The target is a bacterial transporter, possibly a single domain of it.

Target sequence: MGDFSAFLIHHSSLNMDPLHGVKLETIVTELVEEFGFERLGKLIPINCFISNPSIKSSLTFLRKTPWARTKVEELYINRIVNIRNSE

Starting minibinder sequence: SLSEEDEEIIRKVIESTIRMLEYLEEQVKKARKMPDFELAERAIEIFEEYIEGGEEINKTLKDPELAEKLENLKEAVEKLKRELKERKAKAAAQ

Every structure and every effect on binding described here comes from computational prediction, not from measurement.

The binder's Arg42, in its second helix, has no lasting contact with the target. What happens when Arg42 to Glu reverses its charge?

Prediction: The modelled interaction gets stronger, and this mutant becomes the incumbent, the best design so far and the basis for further mutations. Glu42 makes no lasting contact either. Elsewhere, the binder's Ile46 gains contact with the target's His11, while the binder's Tyr50 loses its hydrogen bond to that histidine. These shifts do not clearly explain the gain.

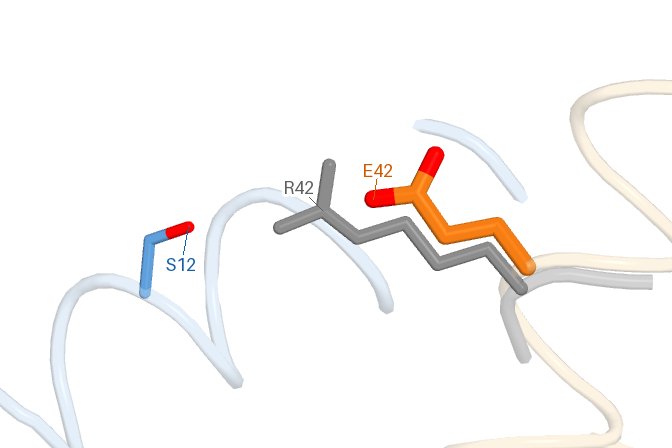
Arg42 to Glu near the target's Ser12, with the old side chain gray, the new one orange and target residues blue. Each close-up shows one of several predicted models, with close polar atoms joined by dashes; the text goes by what most predictions agree on, which may be fewer bonds.

The binder's Leu2 lies against the target's Lys42, its Gln27 rests on the target's Phe7, and its Glu49 grazes the target's Pro66 and Trp67. What comes of combining Leu2 to Asp, Gln27 to Phe and Glu49 to Leu?

Prediction: The modelled interaction is about the same, so the incumbent stays. Asp2 forms a salt bridge with the target's Arg39, Phe27 meets the target's Phe4 and Phe7, and Leu49 finds no steady partner. Meanwhile, the binder's Ala31, Ile46 and Phe47 lose contacts, so gains and losses may cancel.

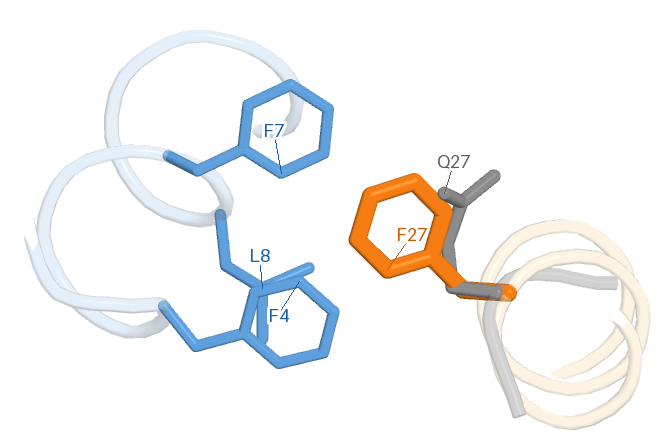
Gln27 to Phe, with the target's Phe4, Phe7 and Leu8.

In the binder's first helix, Ile9 nestles against the target's Leu43 and Leu75. How much does Ile9 to Val, the removal of one carbon, matter?

Prediction: The modelled interaction gets far weaker, and the mutant is dropped. It cannot be placed reliably on the target, so its contacts are unknown. Valine may be too short to fill the hydrophobic space beside these leucines.

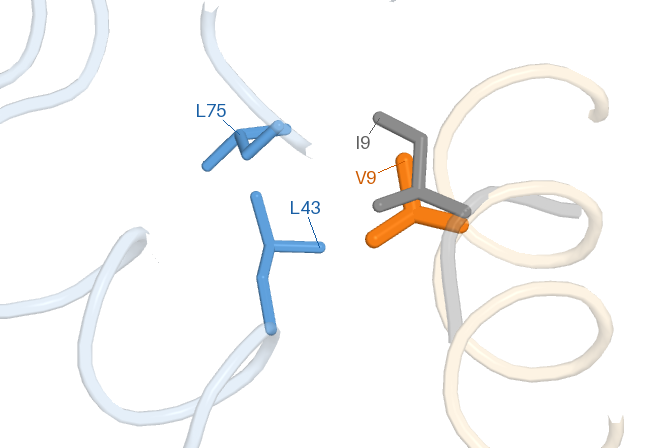
Ile9 to Val, overlaid on the incumbent's pose, with the target's Leu43 and Leu75.

The binder's Glu5 forms a salt bridge with the target's Arg39, while its Tyr23 and Phe47 lean on the target's Phe7. How does a mutant with Glu5 to Arg, Tyr23 to His and Phe47 to Trp fare?

Prediction: A much weaker modelled interaction leaves the incumbent in place. Arg5 pairs with the target's Glu34 instead, His23 moves to the target's His11, and Trp47 has no stable contact. The binder's Leu24 also leaves Phe7. Losing the Arg39 pairing and uncovering Phe7 could both hurt, but no single mutation can be blamed.

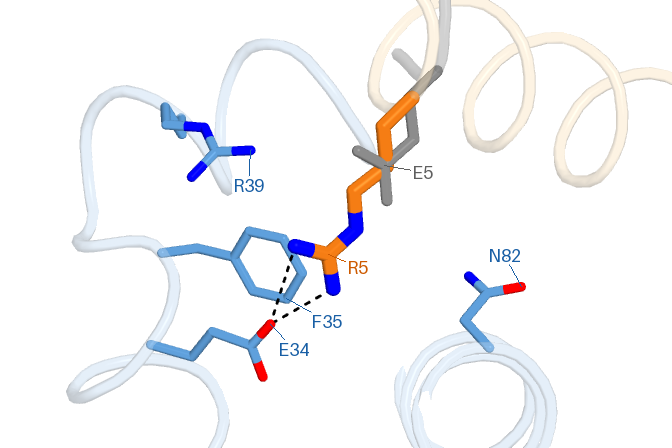
Glu5 to Arg, with the target's Glu34, Phe35, Arg39 and Asn82.

Met20, in the binder's first helix, makes no consistent contact with the target. What does the more polar side chain of Met20 to Gln do?

Prediction: The modelled interaction strengthens, making this the new incumbent. Gln20 lightly touches the target's His11 and Lys71. The binder's Ile9, Thr17 and Tyr23 gain contacts with the target's Phe35, Lys71 and Ser12, respectively, though the binder's Glu56 slips off the target's Ile46. An amide probably suits these polar neighbors better than methionine does.

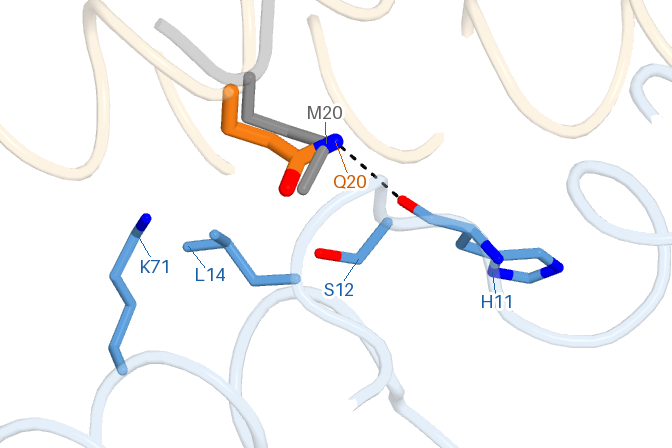
Met20 to Gln, with the target's His11, Ser12, Leu14 and Lys71.

From the second helix, the binder's Glu56 hydrogen bonds to the backbone of the target's Asn47. What follows from Glu56 to Arg?

Prediction: The modelled interaction weakens sharply, with no dependable binding arrangement, and the incumbent stands. Glutamate can accept a hydrogen bond from a backbone NH, whereas arginine's side chain is a donor, so the mutation probably removes an anchor.

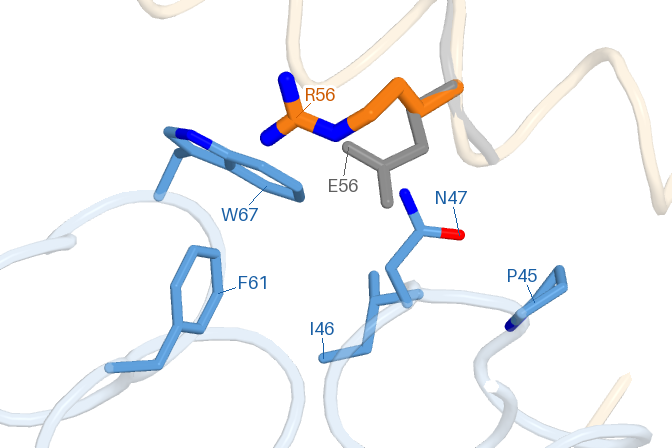
Glu56 to Arg, overlaid on the incumbent's pose, with the target's Pro45, Ile46, Asn47, Phe61 and Trp67.

The binder's Ile10 sits against the target's Leu43. What is the effect of placing a charge there with Ile10 to Lys?

Prediction: This mutant is set aside, its modelled interaction far weaker. Lys10 only brushes Leu43, and the binder's Glu5 trades its salt bridge with the target's Arg39 for one with Arg79. A flexible, charged side chain likely cannot reproduce isoleucine's close hydrophobic fit.

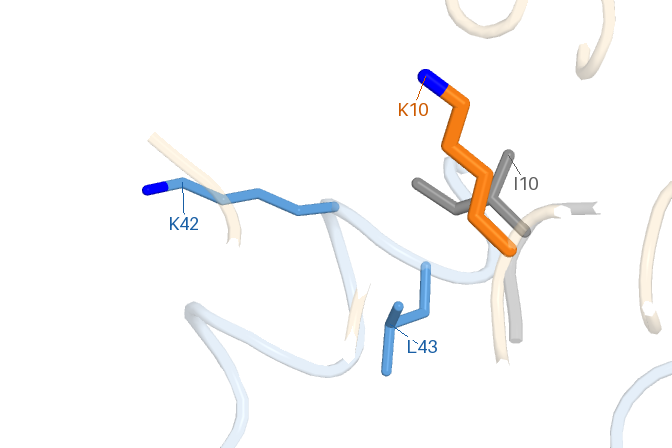
Ile10 to Lys, with the target's Lys42 and Leu43.

The binder's Gln27 still rests on the target's Phe7. What does Gln27 to Phe do on its own?

Prediction: The modelled interaction is essentially unchanged, and the incumbent is kept. Phe27 reaches the target's Asp3, Phe4 and Phe7. The binder's Lys30 gains a salt bridge with Asp3, and its Leu39 meets Phe4. Why this brings no benefit is unclear, but a longer list of contacts need not mean a better design.

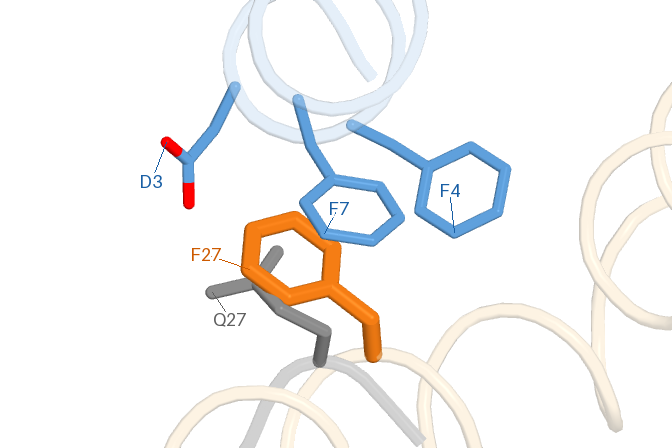
Gln27 to Phe, with the target's Asp3, Phe4 and Phe7.

The binder's Leu24 contacts the target's Phe7, its Ile46 touches the target's Phe7, Leu8 and His11, and its Leu61 lies on the target's Pro45. Where do Leu24 to Gln, Ile46 to Ala and Leu61 to Phe lead together?

Prediction: The modelled interaction gets stronger, and all three mutations enter the incumbent. Gln24 skims the target's Phe7 and Ile9, Ala46 keeps only Leu8, and Phe61 stays on Pro45. The binder's Tyr23 shifts onto His11, and its Glu56 regains the target's Ile46. Aromatic rings often stack well on proline, and a smaller residue at binder position 46 may let the helices settle differently, but the contributions cannot be separated.

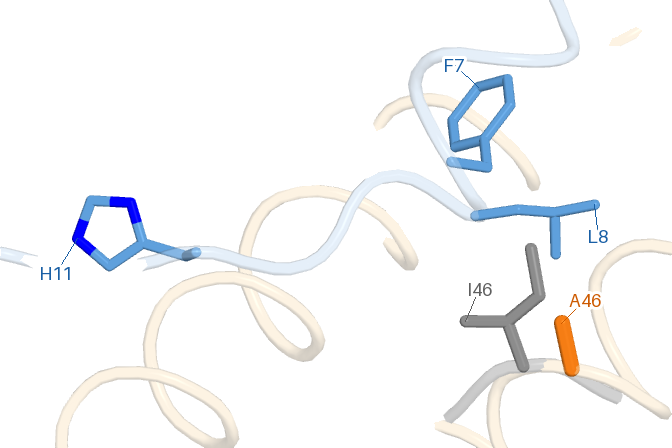
Ile46 to Ala, with the target's Phe7, Leu8 and His11.

Ser16, in the binder's first helix, hydrogen bonds to the target's Glu74. How does Ser16 to Lys play out beside this acidic residue?

Prediction: The modelled interaction becomes weaker, so serine stays. Lys16 lies against Glu74 without forming a salt bridge. The binder's Ile9 loses the target's Leu75, and its Ile57 loses the target's Trp67. The longer side chain may push the surfaces apart, despite the complementary charge.

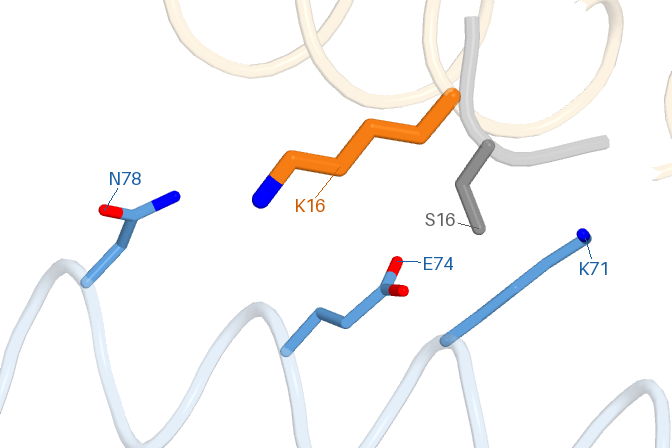
Ser16 to Lys, with the target's Lys71, Glu74 and Asn78.

The binder's Arg19 makes only glancing contact with the target's His11 and Ser13. What does Arg19 to Gln change?

Prediction: The modelled interaction holds about level, and the mutation is not adopted. Gln19 hydrogen bonds to Ser13, and the binder's Ser16 gains a hydrogen bond to the target's Lys71. Such bonds may do little more than replace bonds to water.

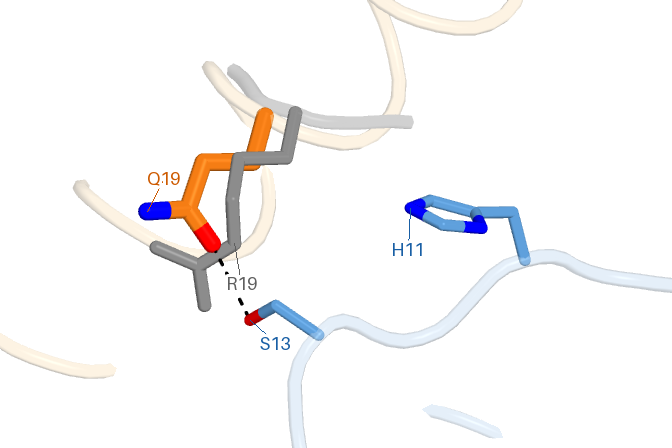
Arg19 to Gln, with the target's His11 and Ser13.

The binder's Ile10, against the target's Leu43, can also be exchanged for a residue of equal size and similar hydrophobicity. What happens with Ile10 to Leu?

Prediction: The modelled interaction is much weaker, and Ile10 is retained. Leu10 just grazes the target's Lys42 and Leu43, although the binder's Ser16 gains a hydrogen bond to the target's Lys71. Since lysine and leucine both lose the close contact, isoleucine's shape, branched next to the backbone, seems to matter beyond hydrophobicity alone.

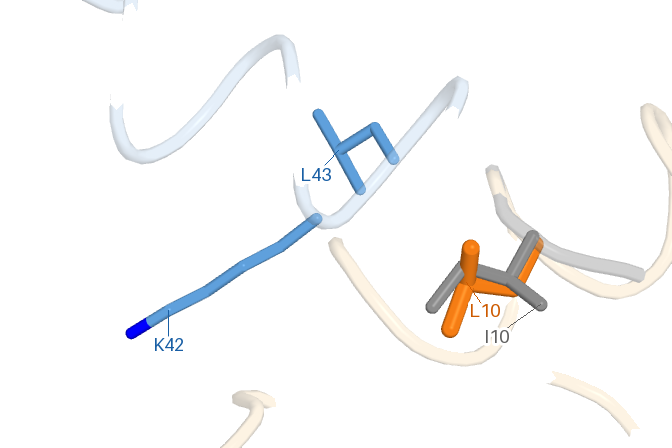
Ile10 to Leu, with the target's Lys42 and Leu43.

The binder's Val13 is in light contact with the target's Leu43, Ile44 and Lys71. What results from trimming it with Val13 to Ala?

Prediction: The modelled interaction weakens, and the incumbent remains. Ala13 retains only a faint contact with Lys71. The binder's Gln20 loses the hydrogen bond it makes to Lys71 in the incumbent, and its Glu56 leaves the target's Ile46. Valine probably fills space that keeps neighboring contacts aligned.

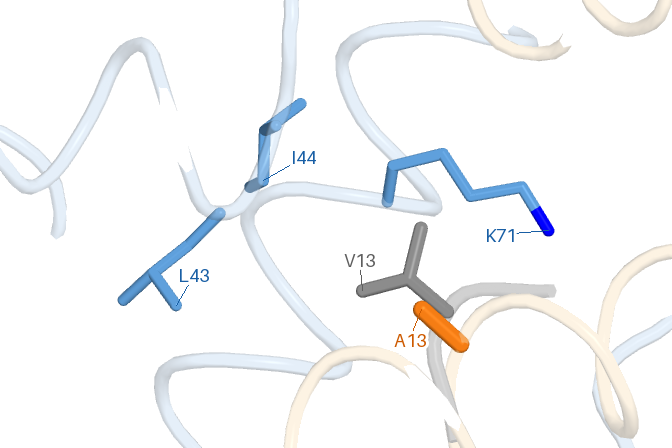
Val13 to Ala, with the target's Leu43, Ile44 and Lys71.

Toward the end of the first helix, the binder's Lys30 lies along the target's Phe7. How does the interface respond to Lys30 to Val?

Prediction: There is little change in the modelled interaction, and the incumbent carries on. Val30 has no persistent contact, suggesting that lysine's contact with Phe7 contributes little.

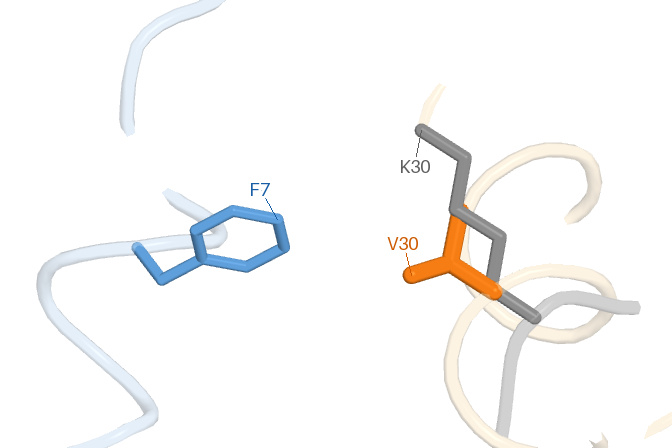
Lys30 to Val, with the target's Phe7.

The binder's Ser16 bonds to the target's Glu74, its Lys30 touches the target's Phe7, and its Leu39 meets the target's Phe4. What do Ser16 to Trp, Lys30 to Asn and Leu39 to Asn do jointly?

Prediction: The modelled interaction becomes far weaker, the binder's placement is uncertain, and none of the mutations is kept. Bulky Trp16 is a plausible cause, since lysine also fared poorly there, but polar Asn39 may be a poor partner for Phe4. Their effects cannot be told apart.

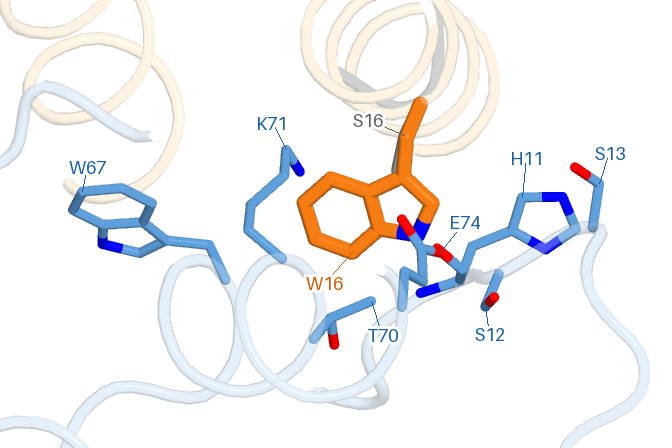
Ser16 to Trp, overlaid on the incumbent's pose, with the target's His11, Ser12, Ser13, Trp67, Thr70, Lys71 and Glu74.

The binder's Asp6 forms a salt bridge with the target's Arg39 and touches its Leu43. The binder's Gln27 and Tyr50 rest on the target's Phe7 and Trp67, respectively. What about Asp6 to Phe, Gln27 to Asp and Tyr50 to Val?

Prediction: With a far weaker modelled interaction and no trustworthy pose, this mutant is discarded. It removes a salt-bridging acid, puts a charge beside Phe7 and takes an aromatic ring away from Trp67. Any of these could be responsible.

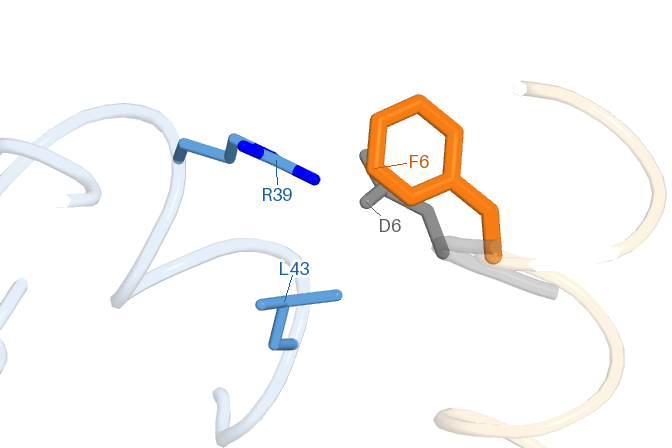
Asp6 to Phe, overlaid on the incumbent's pose, with the target's Arg39 and Leu43.

The binder's Lys12 only just reaches the target's Asn78. What does the hydrophobic replacement Lys12 to Leu bring?

Prediction: The modelled interaction stays much as it was, and so does the incumbent. Leu12 touches Asn78 just as lightly, suggesting a peripheral position where neither side chain adds much.

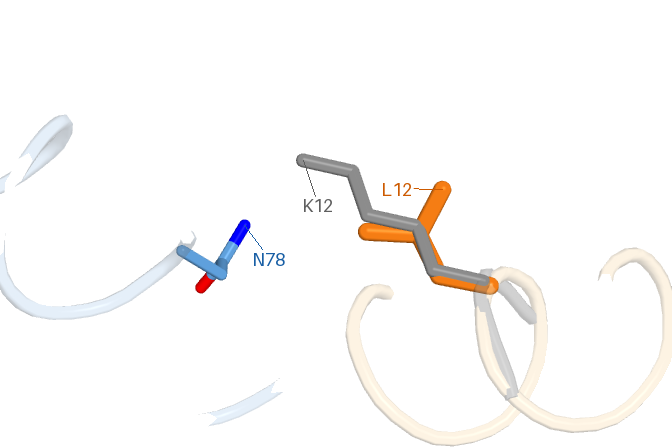
Lys12 to Leu, with the target's Asn78.

The best design overall carries Met20 to Gln, Leu24 to Gln, Arg42 to Glu, Ile46 to Ala and Leu61 to Phe. Its modelled interaction is far stronger than that of the starting design, and its interface is predicted with confidence.

Final sequence: SLSEEDEEIIRKVIESTIRQLEYQEEQVKKARKMPDFELAEEAIEAFEEYIEGGEEINKTFKDPELAEKLENLKEAVEKLKRELKERKAKAAAQ

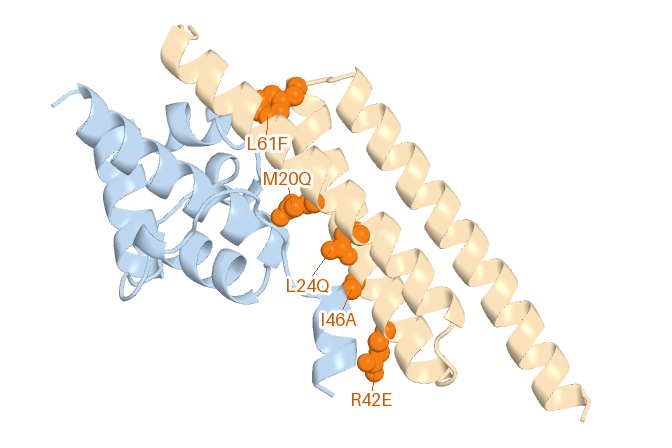
The final complex, with the target pale blue, the binder pale orange and side chains that differ from the start as orange spheres.

Against this target, the predictions favor a precise hydrophobic fit around its Leu43 and Leu75, supplied by isoleucines at binder positions 9 and 10 and supported by Val13. They favor a small hydrogen-bonding residue at binder position 16 for the target's Glu74, with the polar Thr17 and Gln20 facing the target's Lys71. An acceptor such as the binder's Glu56 suits the backbone of the target's Asn47. The binder's acidic Glu5 and Asp6 complement the target's Arg39, though neither was changed alone.

The best model also covers the target's Pro45 and Trp67 with the binder's Tyr50, Ile57, Thr60 and Phe61, and places the binder's small Ala46 by the target's Leu8. The target's Phe4 and Phe7 stay covered, but an added aromatic ring at binder position 27 brings no predicted gain, and positions 12, 19 and 30 tolerate the single changes tried. The predictions argue against shortening the binder's Ile9 or Val13, reshaping or charging Ile10, enlarging Ser16 and reversing the charge of Glu56.